Student: How can a nanobody grip a helical surface where oily side chains lie among acidic glutamates? The target is a DUF4439 domain-containing protein from Nocardioides: MSTSASQVEALQDTLAAEHAAVQLLGAFGGALSATADPGLHLLLVARHRRHRERREFLTVTLRGLGETPVPAAAAYALPDDLGDPVVVREEGARTEDRCLQRYATLVAASTAELRAWAIEALAESAGALVSWGNPPTAFPGAPELQD

The starting nanobody is: QVQLVESGGGLVQAGDSLRLSCAASGRTVGLGAIAWFRQAPGKEREFVAAIQWIVGKTYYADSVRGRFTISKDNAKNTVNLRMNSLKSEDTAIYYCAALDFKYDPNYYDENWYDYWGQGTQVTVSS

Predicted complex (target, then binder):
């Protein structure tokens, strides 16, 4: 029922999830071999960029509402063997699922242009779950790989 | 790609009011702001007012503060500029402009704006 307070809470929770996504995917991007796993590496780079863009959008939106955006945590737990493509796929999918859940809450808590943006972000993360199971070079021309 | 179409310009007397509208079409989900700029004959184009697309925060040039009001109609994807207490120095071509979302843009600087309308003439006579 509360619109303003629940919207801010959902924005902050979503921003926190994106902070984690940016850190985790950045760490994998530094460790995963682009030569040995070129399709997965391309996906990782593309998703890392999108999560950074979303992070910036959430930050600017919160500031525009007069709120102080939550900062990234001082540190994030990282899995062992950041260069293992199995680990990268599992954690990439888990990252997208966490963000998808936050965007679903944001959709429910928002209206108008913010809701429209959140719906697109939700749909993008849902499509990205498929991509983490099937990296782009395995399925040329798949629409979900164009994110 | 966003397309902008201005309307509402015309000839009015000093002291009158006028309302300009900017209709935005195309993919507007990613917009950061819409603004009005104006250009008088022989002068450089100057900032008038801006509104943030999502949160609705407004910005005004000092020369129009208190006289002009920018607002957004979410249902129609339009941004309006209500101009009260018009003066002869308000005579200009008024342009609607939009910028795609960017981190920390300068809303006052025309060079930050990605899309522009054709302009609408406002003439204020004594």
């Amino acid at each position: 029922m509360s619109t303003s307070a629940s919207q801010v809470e959902a924005l902050q929770d979503t921003l926190a999830a994106e902070h984690a996504a940016v850190q985790l995917l950045g760490a994998f991007g530094g460790a995963l071999s682009a030569t040995a796993d070129p399709g997965l590496h391309l996906l990782l780079v593309a998703r890392h960029r999108r999560h950074r863009e979303r992070r910036e959008f959430l930050t600017v939106t919160l500031r525009g509402l007069g709120e102080t955006p939550v900062p990234a945590a001082a540190a994030y737990a990282l899995p062992d063997d950041l260069g293992d493509p199995v680990v990268v796929r599992e954690e990439g999918a888990r990252t997208e699922d966490r963000c998808l859940q936050r965007y679903a809450t944001l959709v429910a808590a928002s209206t108008a242009e913010l809701r429209a943006w959140a719906i697109e972000a939700l749909a993008e993360s849902a499509g990205a779950l498929v991509s983490w199971g099937n990296p782009p070079t395995a399925f040329p021309g798949a629409p979900e790989l164009q994110d | 790609q966003v397309q902008l179409v201005e309307s509402g310009g015309g000839l009015v007397q000093a002291g009158d009011s006028l309302r300009l509208s900017c209709a935005a079409s195309g993919r507007t989900v990613g917009l950061g702001a819409i603004a009005w700029f104006r250009q008088a004959p022989g002068k450089e184009r100057e900032f008038v007012a801006a509104i943030q697309w999502i949160v609705g925060k407004t910005y005004y040039a000092d020369s129009v503060r208190g006289r002009f009001t920018i607002s957004k109609d979410n249902a129609k994807n339009t941004v309006n500029l209500r101009m009260n207490s018009l003066k002869s120095e308000d005579t200009a071509i008024y342009y609607c402009a939009a910028l795609d979302f960017k981190y920390d843009p300068n809303y006052y600087d025309e060079n930050w704006y990605d899309y522009w309308g054709q302009g609408t003439q406002v003439t204020v006579s004594s």

Tutor: It has to cover nonpolar patches while accommodating nearby charged and polar groups. The structures and binding effects here are a model's plausible guesses, not measurements. Numbering runs sequentially along each chain, and each swap alters the reference, our best nanobody so far.

Student: What does I54S, in CDR2, do to binding?

Tutor: It weakens predicted binding. Isoleucine rests against the target's F57, E113 and L114, whereas the serine candidate has no reliable placement. Lost nonpolar contact may be the cause.

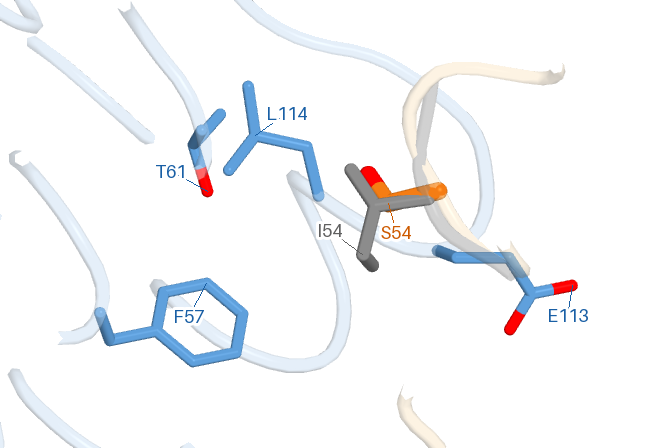
I54S overlaid on the earlier pose near target F57, T61, E113 and L114, with the old side chain gray, the new orange and target residues blue. The close-ups each come from a single predicted structure, whose polar contacts are dashed; the text follows the consensus of the predictions, so the two can differ.

Student: What happens when the binder carries R27L in CDR1?

Tutor: Modelled binding deteriorates. Arginine forms a salt bridge with target E120. Neutral leucine cannot, which may be why the pose becomes uncertain.

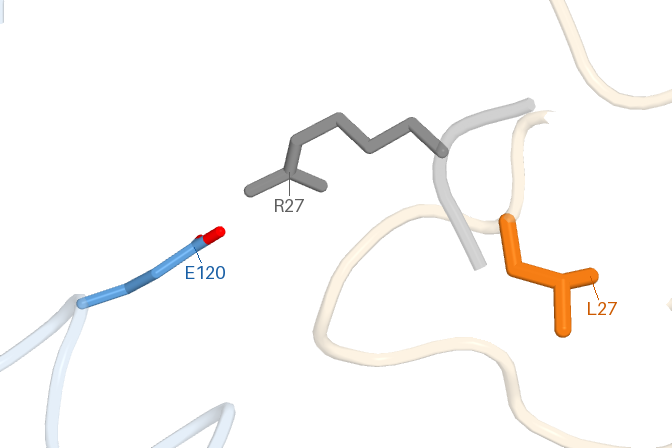
R27L overlaid on the earlier pose, beside target E120.

Student: How would W112Y, in CDR3, change the interaction?

Tutor: It would be expected to strengthen it, so this candidate becomes the reference. Neither tryptophan nor the smaller tyrosine touches the target consistently, so the contacts don't explain the gain.

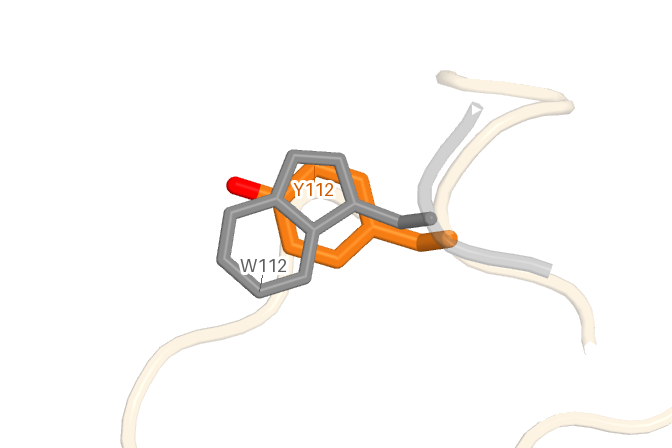
W112Y, with no target residue close enough to draw.

Student: What does V55W, in CDR2, do?

Tutor: It greatly weakens predicted binding. Valine nestles against target T61, G64 and L65. Glycine lets a neighbour come close to the helix, perhaps too close for tryptophan, and no dependable pose emerges.

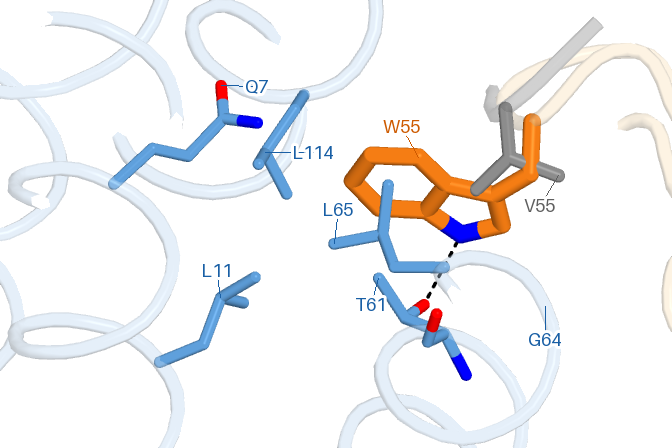
V55W among target Q7, L11, T61, G64, L65 and L114.

Student: What happens with V55N?

Tutor: Computed binding deteriorates sharply, and the placement is doubtful. Asparagine is nearer valine's size, but its polar amide probably suits the surface around target L65 poorly.

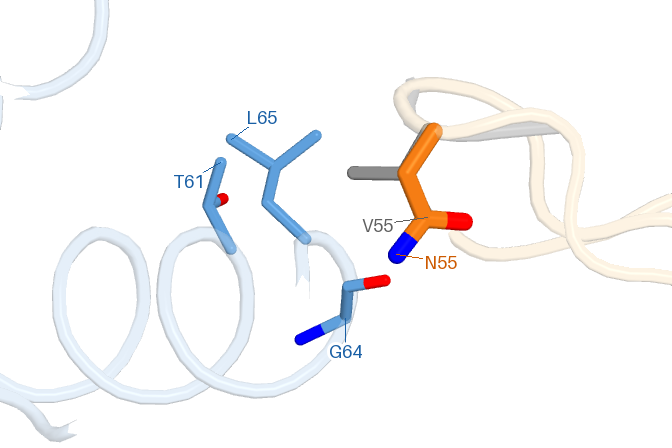
V55N overlaid on the earlier pose, near target T61, G64 and L65.

Student: How would Q52T, also in CDR2, change things?

Tutor: It would weaken the predicted interaction greatly. Glutamine only grazes target G64, yet with the shorter, branched threonine the nanobody cannot be placed reliably. So faint a contact doesn't explain so large a loss.

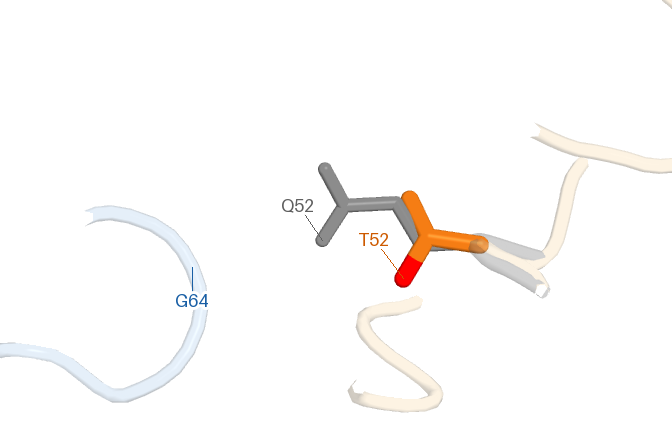
Q52T overlaid on the earlier pose, beside target G64.

Student: What does F101Y, in CDR3, do to binding?

Tutor: It weakens modelled binding severely. Phenylalanine lies against target E56, F57 and V60, while tyrosine leaves the pose unresolved. Its added hydroxyl may be costly to bury there.

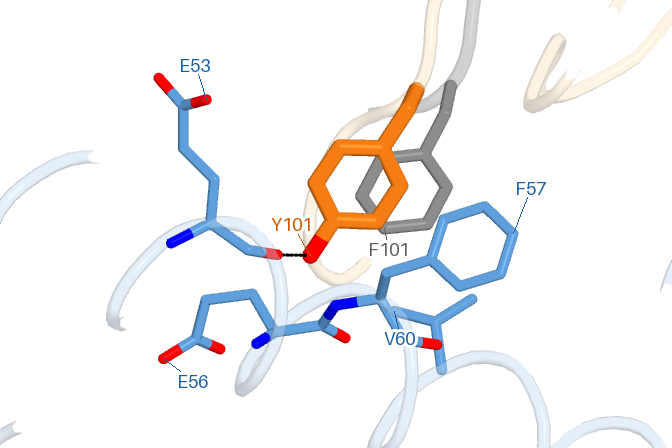
F101Y with target E53, E56, F57 and V60.

Student: And when the binder carries F101I?

Tutor: Predicted binding deteriorates badly, with no trustworthy pose. Isoleucine is still nonpolar, so the patch around target F57 and V60 seems to need the flat ring's shape as well.

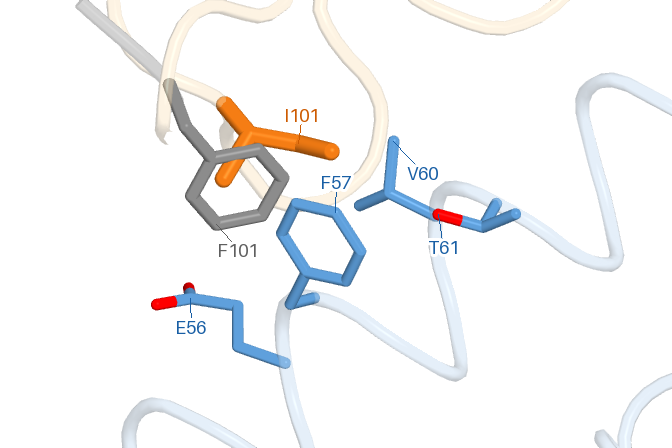
F101I with target E56, F57, V60 and T61.

Student: How would V55F change the interaction?

Tutor: It would be expected to weaken it greatly. Valine's fit against target T61, G64 and L65 gives way to an uncertain arrangement. As with tryptophan, the ring may be too bulky.

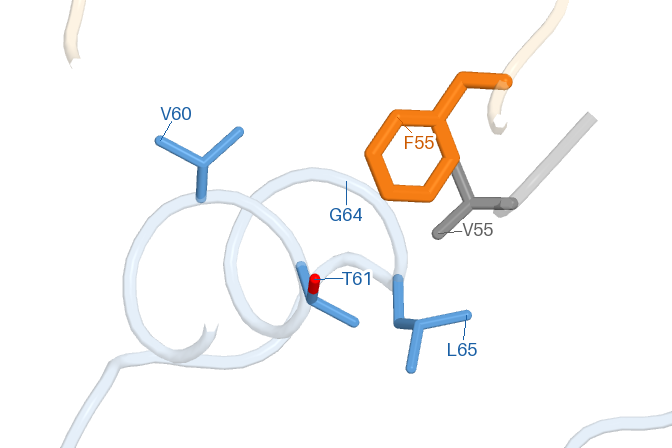
V55F beside target V60, T61, G64 and L65.

Student: What does V55I do?

Tutor: It makes computed binding far weaker. Isoleucine adds just one carbon, yet the nanobody no longer docks convincingly. Taken together, the swaps here suggest that the spot by target G64 and L65 selects for both small size and nonpolar character.

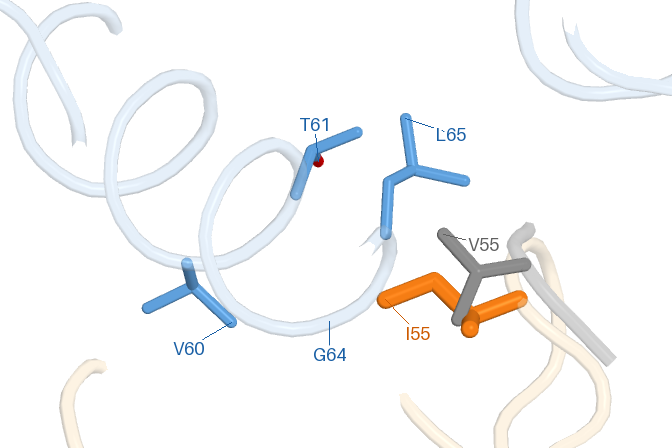
V55I beside target V60, T61, G64 and L65.

Student: What happens with V29T, in CDR1?

Tutor: Binding is predicted to deteriorate. Valine sits against target A116, W117 and E120, and with threonine the pose is unclear. The shapes are similar, so trading a methyl for a hydroxyl probably spoils a nonpolar contact.

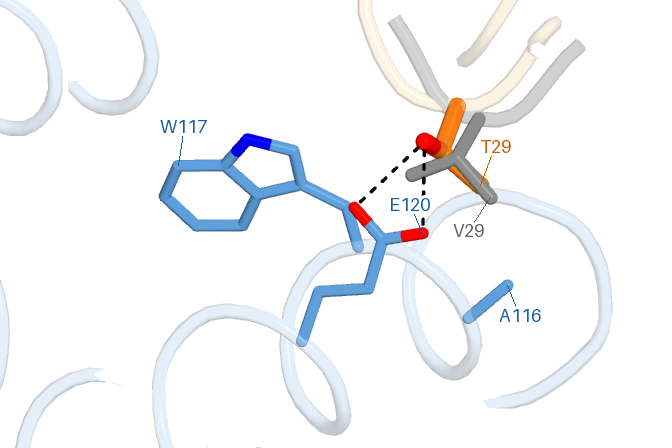
V29T near target A116, W117 and E120.

Student: How would V29I change the interaction?

Tutor: It would weaken it in the model, again without a reliable placement. Isoleucine keeps the oily character but may crowd target A116 and W117, so valine stays.

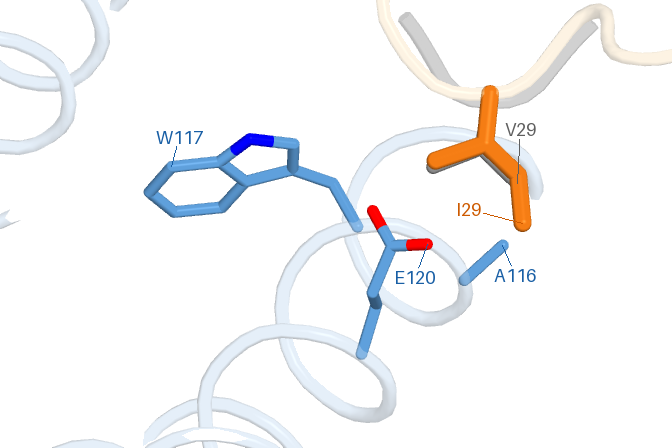
V29I near target A116, W117 and E120.

Student: What does Y103E, in CDR3, do to binding?

Tutor: It weakens predicted binding. Tyrosine touches target E56, T59, V60 and R63, and hydrogen-bonds to that arginine. Glutamate yields no convincing pose. It might have paired with R63, but repulsion from E56 may count for more.

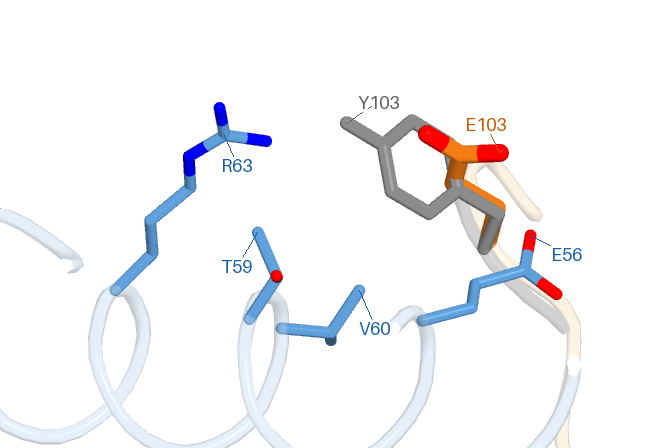
Y103E with target E56, T59, V60 and R63.

Student: What happens with I54S now that the reference carries W112Y?

Tutor: Predicted binding improves greatly, and this candidate becomes the reference. Serine gives up isoleucine's contacts with target E113 and L114, stays against F57 and gains a hydrogen bond to T61. Elsewhere, binder Q52 now hydrogen-bonds to the backbone of target V60, and binder K57 meets target G64.

The smaller side chain may let CDR2 settle against the helix. Yet the same swap hurts without W112Y, a dependence the contacts don't explain. A swap's outcome in one background need not hold in another.

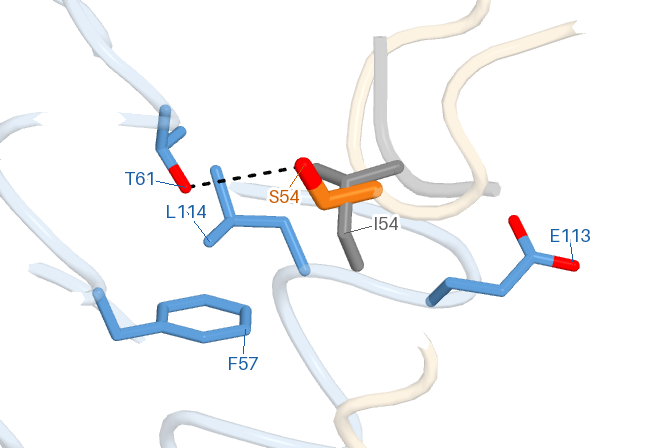
I54S with target F57, T61, E113 and L114.

Student: How would Y103K change the interaction?

Tutor: It would strengthen the modelled interaction, and the reference takes on this swap too. In the preceding design, tyrosine contacts target E56 and T59 and hydrogen-bonds to R63. Lysine keeps only the contact with E56. Its positive charge may suit that acidic neighbour, which fits glutamate's poorer showing, although no salt bridge appears.

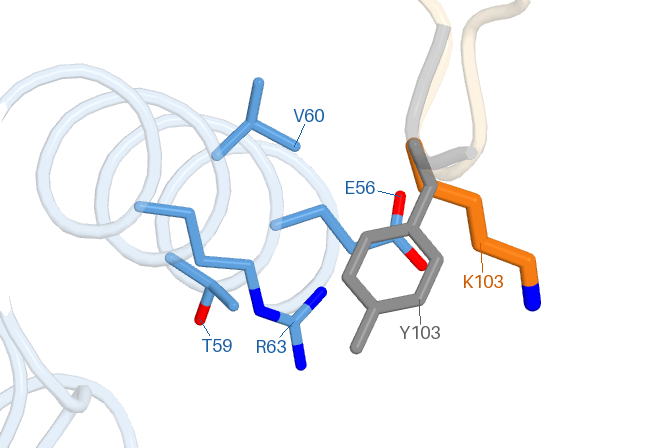
Y103K with target E56, T59, V60 and R63.

Student: What does Q52M do to binding?

Tutor: Nothing notable; predicted binding holds steady, and the reference keeps glutamine. Methionine trades the hydrogen bond to target V60's backbone for packing against V60 and G64. Given threonine's result in an earlier background, a long, flexible side chain may matter more than that bond.

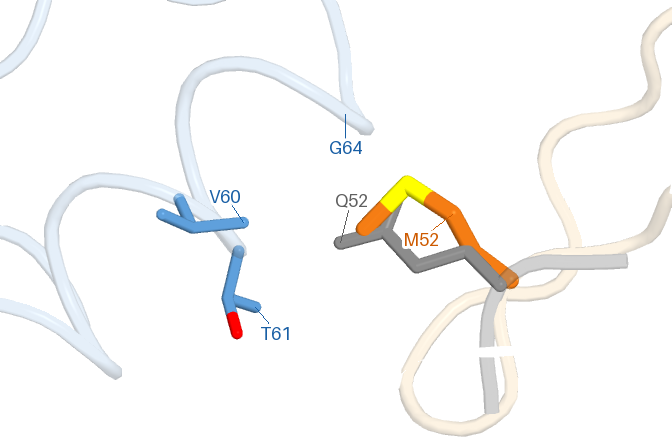
Q52M near target V60, T61 and G64.

Student: Which design is best overall?

Tutor: The one carrying I54S/Y103K/W112Y, which has a confidently modelled interface and is predicted to bind far better than the start: QVQLVESGGGLVQAGDSLRLSCAASGRTVGLGAIAWFRQAPGKEREFVAAIQWSVGKTYYADSVRGRFTISKDNAKNTVNLRMNSLKSEDTAIYYCAALDFKKDPNYYDENYYDYWGQGTQVTVSS

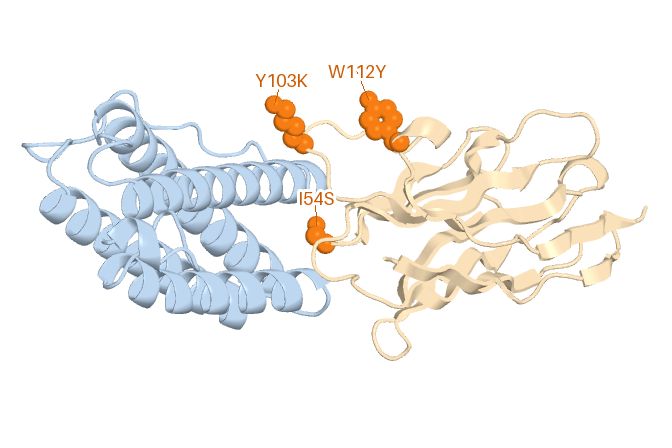
The final complex, with the target pale blue, the binder pale orange and the I54S/Y103K/W112Y side chains as orange spheres.

Student: So what does this target want from a binder?

Tutor: The predictions favor closely fitted nonpolar side chains: binder V29 against target A116 and W117, binder V55 against target G64 and L65, and binder F101 against target F57 and V60. Around these, they favor positive charges near glutamates, with binder R27 at target E120 and binder K103 at target E56. Binder W53 and K72 also meet target E113, though no swap tests them.

In CDR2 they favor a long side chain at 52 and a serine at 54 that reaches target T61, the latter only alongside binder Y112. They argue against extra bulk or polarity at binder positions 29 and 55, adding a hydroxyl or losing the ring at 101, threonine at 52, leucine at 27 and a negative charge at 103.